Student: The target is a resolvase/invertase-type recombinase catalytic domain-containing protein.

Target sequence: MNTEPTIHLPRNVGVITYSRTGSSYTVEPPVTDTDIDYLVLVQDFCHAIKTLSKAGWTMCSGDYDEDEGFRTAWDALRKGVFNVMVTDDLGWYQRAVDATYICKRRNIKDKKDRIIVFLWVRDGLDLDGRASDKMYQLVLQRWPL

Starting minibinder: MVNFTREEKEFLIWGFIRLYRRYKRRGGSRYNRRMARRSKKIILKLVKVLDVEDPEWALEALK

Predicted structure:
């Protein structure tokens, strides 16, 4: 049963879908006193960023070094307790969901290890296919599904 | 803390160095410049997160 505050995104942002991520979601017991993190897939990146900014969401300017792996792929915006990573790249979104799933299923408690999973699974797939597959396999050798 | 070998760390970092060089060489467009910047950030974060001993070879590649 989840009683977290409900995220409110303006209707005209163009959200296709969204999902939870971050240590407050993937770690058990949950890390307390941290942001509620979301991955958000939108129809158009620039439009979504402008719309969210007008609605009071603030671009993260580097204040969140501890979870930078989540934020450096696309732009992150904050409002209240919520942190959203916005993308219009379906591939990036799917890879971020995969990285989140690995972290959650294996309950990876070490922050550096979670960062490595995201860098290899989500960001490593920007490499050529053979390099990308090897990086993913190295993750799965350390954290089998 | 995960235990990757020196060779595995170098393999990962070199992958992103090649990506950085590719986008830097293409240049010009907003997309290519953004991808080069993202690749550079990933390399710098990997050097830190993986505790790479003597990372000068990676830092030099970013100049």

All structures and outcomes here are computed predictions, unverified by measurement.

Does F11V/R34V/K45F make this a better binder?

Tutor: No, it's predicted to be about the same. Binder position 34 still touches target W74, and 45 still meets target I115 and L119. V11 trades the target's A131, K134 and M135 for L138, and a few contacts vanish elsewhere. The starting design remains the template, our best so far.

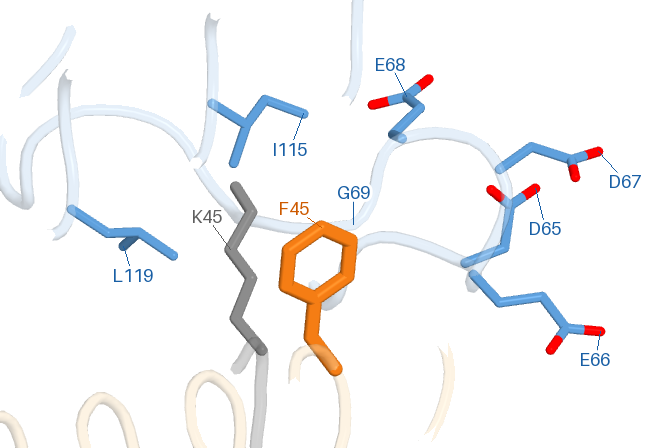
K45F near target I115 and L119, with the old side chain gray, the new one orange and target residues blue. Throughout, dashed lines are the polar contacts of just the one model drawn; the description keeps to bonds found in a majority of the models.

Student: True or false: R37K/L50M would boost affinity.

Tutor: True, predicted affinity goes up, and both swaps enter the template. Binder position 37 has no lasting contact either way. In the second helix, L50 touches only target I116, while the longer, flexible methionine also reaches W120. That plausibly explains the gain, though the swaps aren't tested separately.

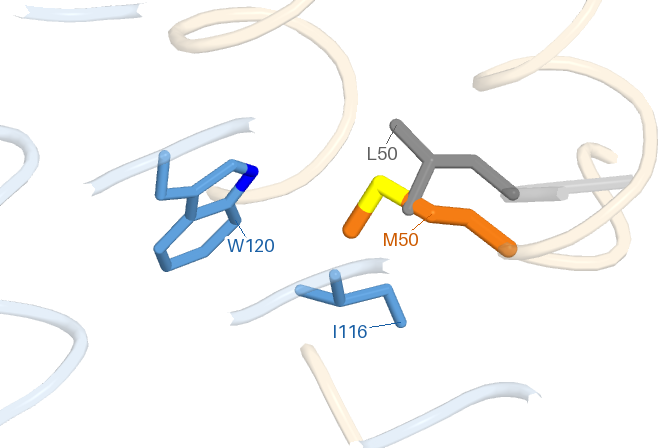
L50M with target I116 and W120.

Student: Should N3G/F11W/R34K bind worse than the template?

Tutor: Yes, it's expected to, and it has no reliable placement on the target. In the template, N3 makes a backbone hydrogen bond to target R142, F11 rests on target K134 and L138, and R34 meets target F70. A floppier loop or a bulkier ring could be responsible.

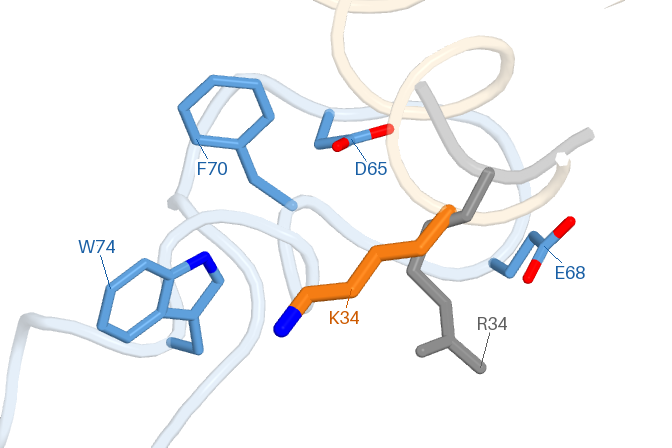
R34K near target F70 and W74.

Student: Is L12W/R30S/K41E harmful or helpful?

Tutor: Harmful, the prediction says. Binder K41 forms a salt bridge with target D63, and glutamate puts two negative charges together there, a likely cost. S30 also loses arginine's contact with target E68, while W12 keeps leucine's target partners, W120 and M135.

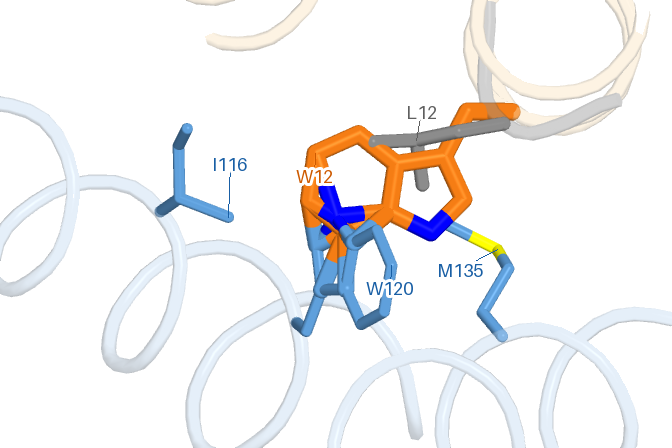
L12W with target I116, W120 and M135.

Student: Is F4E/K45A/V49M a gain or a loss for binding?

Tutor: A large predicted loss, with no trustworthy bound arrangement. F4, in the binder's opening loop, normally nestles among target I116, W120, R142 and W143, and a carboxylate probably suits that largely greasy site poorly. Alanine also removes the long chain lying on target I115 and L119, and methionine lengthens the one beside target K112 and I115.

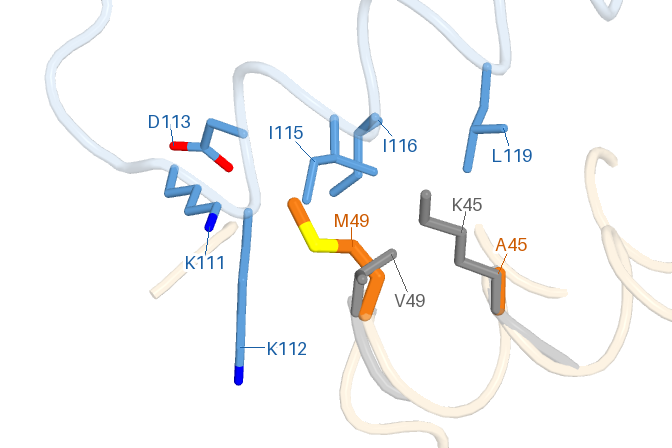
V49M and K45A, overlaid on the template's pose, near target K112, I115 and L119.

Student: Does binding get worse or better with F4I/R18V/V49L?

Tutor: Worse, according to the prediction. I4 holds target I116 and W120 but loses R142 and W143, suggesting that the ring's breadth matters. V18 gives up a glancing touch on target A131. L49 adds target I116, but the neighbouring M50 loses target W120, and binder D51 loses its salt bridge to target K112.

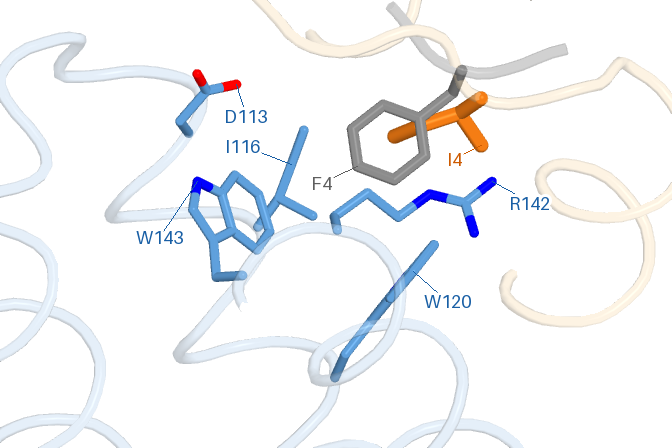
F4I with target I116, W120, R142 and W143.

Student: Does the next step, F11W/L19Y/D51W, make a better binder?

Tutor: No, a far worse one is predicted, too uncertain in position to read new contacts. Bigger side chains replace F11, beside target K134 and L138, and L19, beside target L127, while tryptophan removes the charge paired with target K112. Crowding and the lost charge may both contribute.

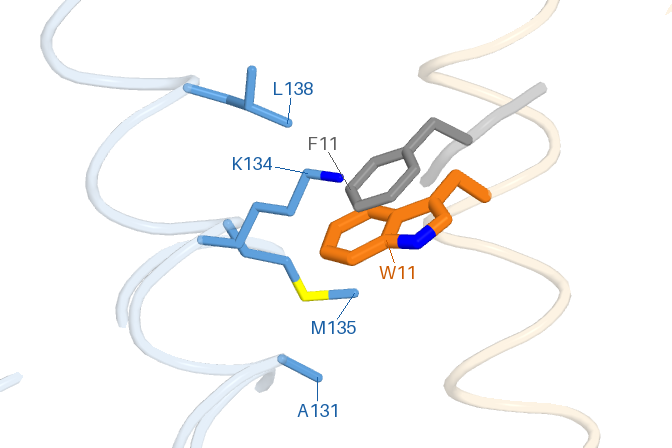
F11W near target K134, M135 and L138.

Student: True or false: G15I/R38M would raise affinity.

Tutor: False; computed affinity falls sharply, and no convincing complex emerges. G15, in the binder's first helix, only grazes target L127 and M135, while binder R38 lies against target T72. Isoleucine branches close to the backbone and may fit awkwardly, or losing arginine may be the cost.

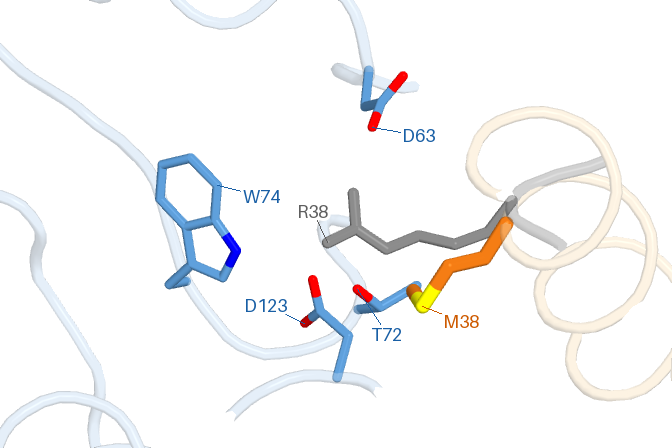
R38M, overlaid on the template's pose, near target D63, T72, W74 and D123.

Student: In deciding what to keep, should we expect E8A/F11E/K45N to bind worse than the template?

Tutor: Yes, far worse in the prediction, with no dependable placement. Alanine cannot keep E8's salt bridge to target R142. Glutamate replaces the ring against target K134 and L138, and asparagine offers target I115 and L119 less hydrocarbon than lysine does. Any of these could matter.

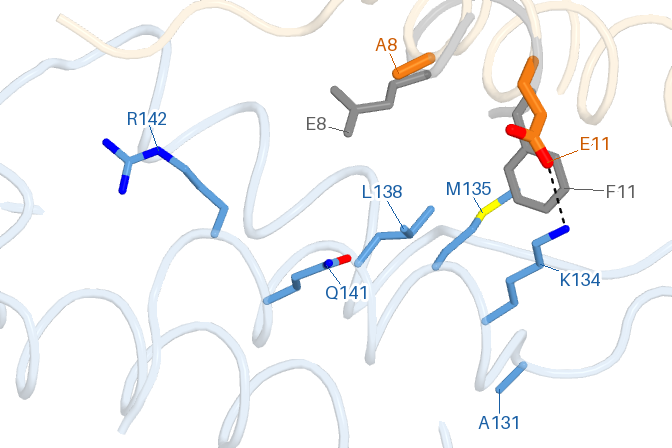
F11E and E8A near target K134, L138 and R142.

Student: Is N3K/F11M/M50Y harmful or helpful?

Tutor: Very harmful, as modelled, and the new contacts are uncertain. Tyrosine may be too rigid where M50 meets target I116 and W120. The step also removes the ring beside target K134 and L138 and changes the residue whose backbone bonds to target R142, so the cause stays open.

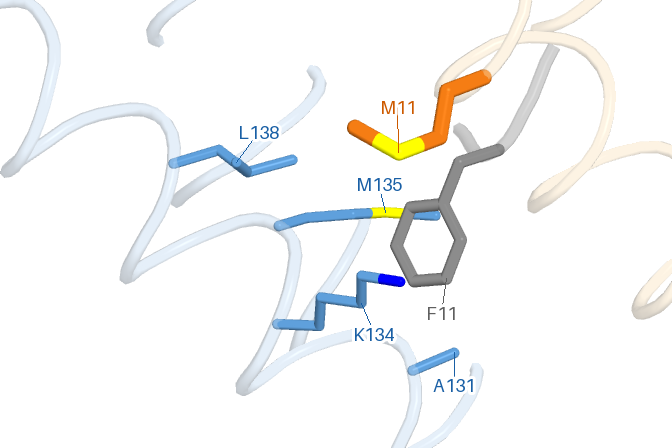
F11M near target K134, M135 and L138.

Student: Is G15F/L19Q/I42V a gain or a loss?

Tutor: A large predicted gain, and it becomes the template. F15 lies against target G124, S132 and M135, apparently filling space that glycine leaves empty. Where L19 leans on target L127, Q19 hydrogen-bonds to the backbone of target D123 and L125, something leucine's side chain cannot do. V42 keeps target D123 and adds L119.

The binder also shifts: its F16 trades target L127 for W120, and its R22 bonds to target L125's backbone and touches L127. Given the earlier isoleucine result, shape may matter at 15 as well as size, though neither step isolates that position.

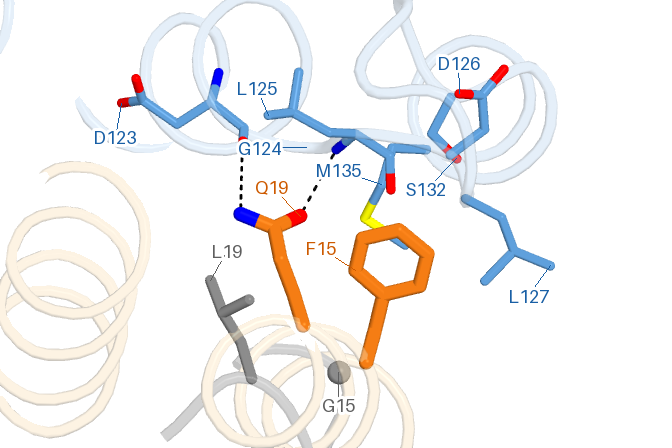
L19Q and G15F with target D123, G124, L125, S132 and M135.

Student: Does binding get worse or better with R30S/I43V/A61G?

Tutor: Better, by the prediction, so all three join the template. Positions 30 and 43 lie in the binder's second helix and 61 in its third. None touches the target consistently before or after, so the contacts don't explain this gain.

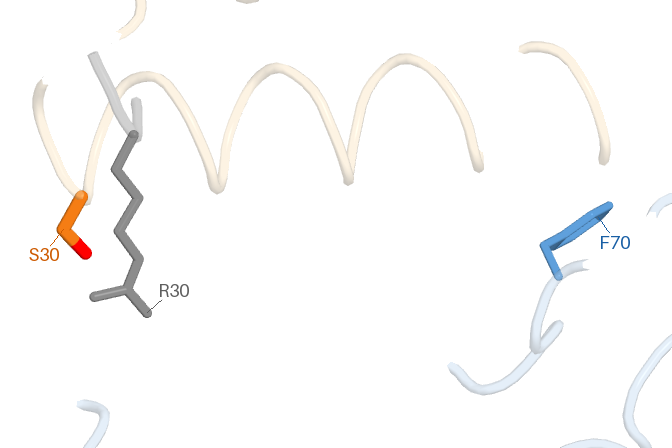
R30S with target F70.

Student: Does Y23H/K48E improve the binder?

Tutor: No, it's predicted to be far worse. Y23 rests on target L125, whereas the smaller histidine only brushes target L127. Binder Q19 stops packing against L125, and binder R22 and R26 lose their hydrogen bonds to that target loop's backbone, so tyrosine may brace the whole arrangement. E48 also drops lysine's faint contact with the acidic target D65.

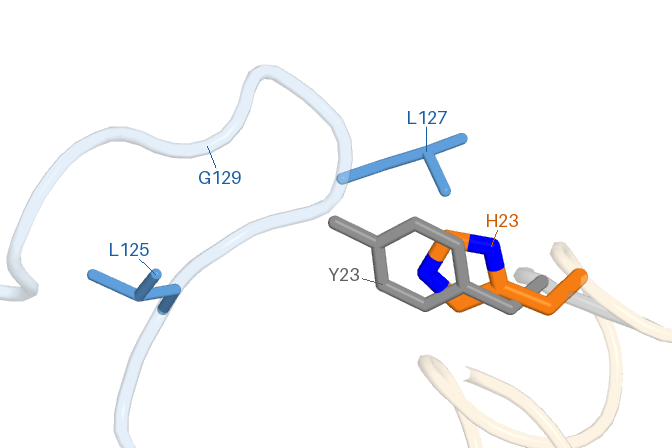
Y23H with target L125, L127 and G129.

Student: True or false: F15N/V49S/D51I would boost affinity.

Tutor: False; expected affinity drops steeply, and the binder finds no clear seat. Small polar groups replace the ring on target G124 and M135 and the valine on target K112, I115 and I116. Isoleucine cannot form a salt bridge with K112 either, so two separate patches probably suffer together.

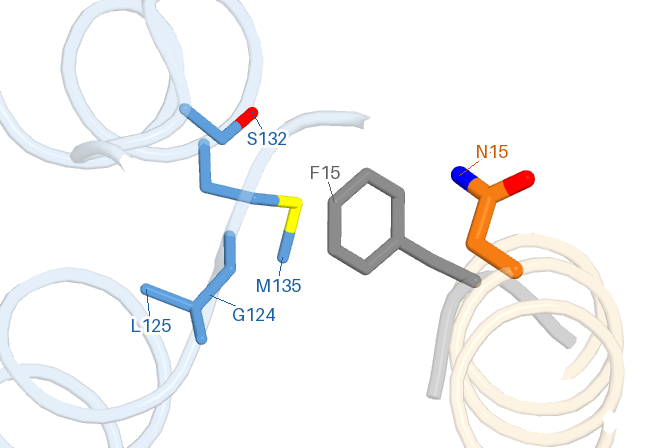
F15N, overlaid on the template's pose, near target G124, S132 and M135.

Student: Should L44W/V49E/M50V bind worse than the template?

Tutor: Yes, much worse by the prediction, with its position unresolved. Glutamate brings charge to a site facing the greasy target I115 and I116, a likely penalty. Valine also shortens a side chain that only just reaches target I116 and W120. Binder L44 has no regular target partner, so tryptophan's role is unclear.

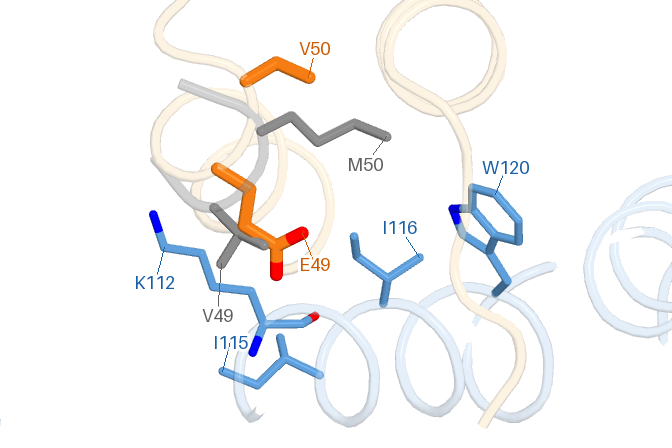
V49E and M50V, overlaid on the template's pose, near target I115, I116 and W120.

Student: Is F11L/F15G/Q19N harmful or helpful?

Tutor: Very harmful, in the prediction. L11 still meets target K134, but G15 loses the ring's contacts with target G124 and M135. The shorter N19 bonds to the target backbone at D126 instead of D123 and L125. The binder shifts, its F16 leaves target W120 for L127, and its R22 releases the loop. This suggests that F15, Q19 or both maintain the template's seating.

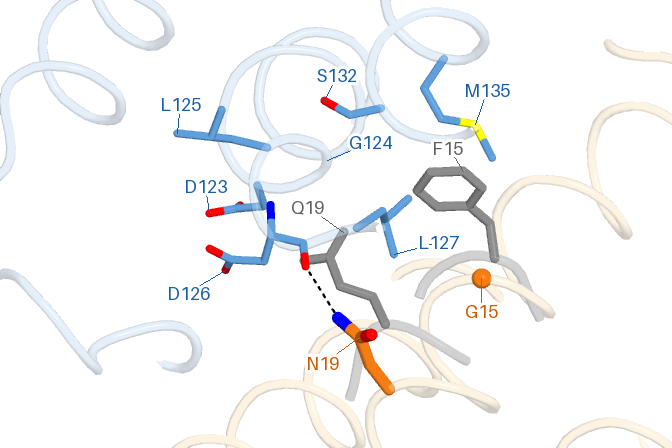
Q19N and F15G with target D123 through L127 and M135.

Student: Is L12W/L44M/D51Y a gain or a loss?

Tutor: A predicted loss. W12 keeps target W120 but trades M135 for L138. Y51 replaces the salt bridge to target K112 with a hydrogen bond and packing, and M44 stays off the target. Binder M1 gains target D110 and binder L46 gains target W120, yet these extra contacts apparently don't compensate.

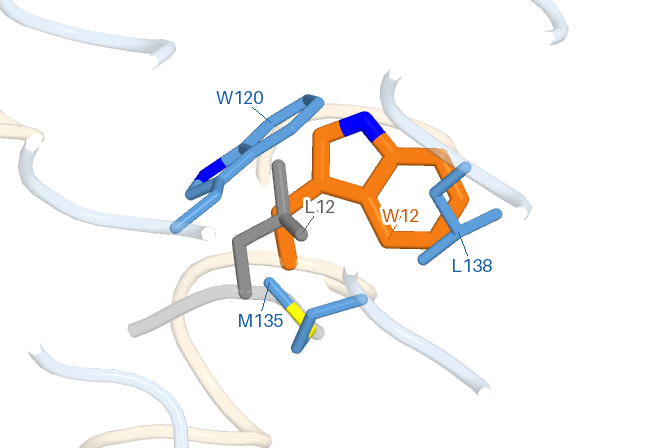
L12W with target W120, M135 and L138.

Student: Which design is best overall?

Tutor: The template carrying G15F/L19Q/R30S/R37K/I42V/I43V/L50M/A61G. It is predicted to bind far better than the start, with a confidently modelled interface.

Final sequence: MVNFTREEKEFLIWFFIRQYRRYKRRGGSSYNRRMAKRSKKVVLKLVKVMDVEDPEWALEGLK

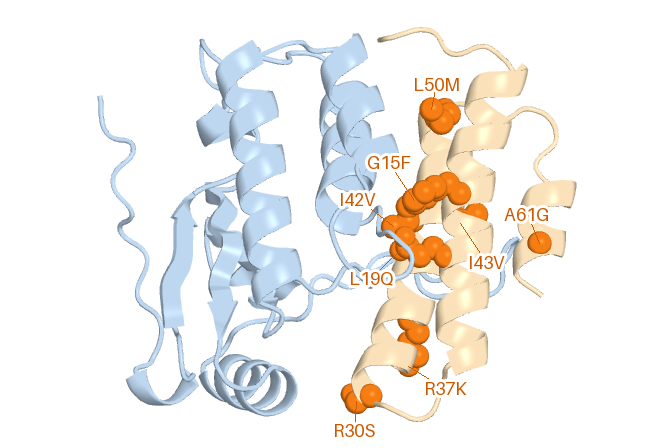
The final complex, with the target pale blue, the binder pale orange and side chains that differ from the start as orange spheres.

Student: What does this target want from a binder?

Tutor: The predictions favor hydrophobic cover for its helices. Binder F4, L12, F15 and F16 together cover target I116, W120 and M135, while binder V42, L46, V49 and the long chain of K45 cover target I115, I116 and L119. Flexible methionine seems to suit position 50.

Along target D123 to L127, they favor long hydrogen-bond donors that reach the backbone: binder Q19, R22 and R26, with Y23 packed alongside. Acidic side chains at binder 8 and 51 pair with target R142 and K112, respectively.

Because the swaps come in groups, individual warnings are inferences. Still, the predictions argue against charge at binder 4 or 49, small residues or isoleucine at 15, tryptophan at 11 or 12, histidine at 23, an acid facing target D63, and giving up either salt bridge.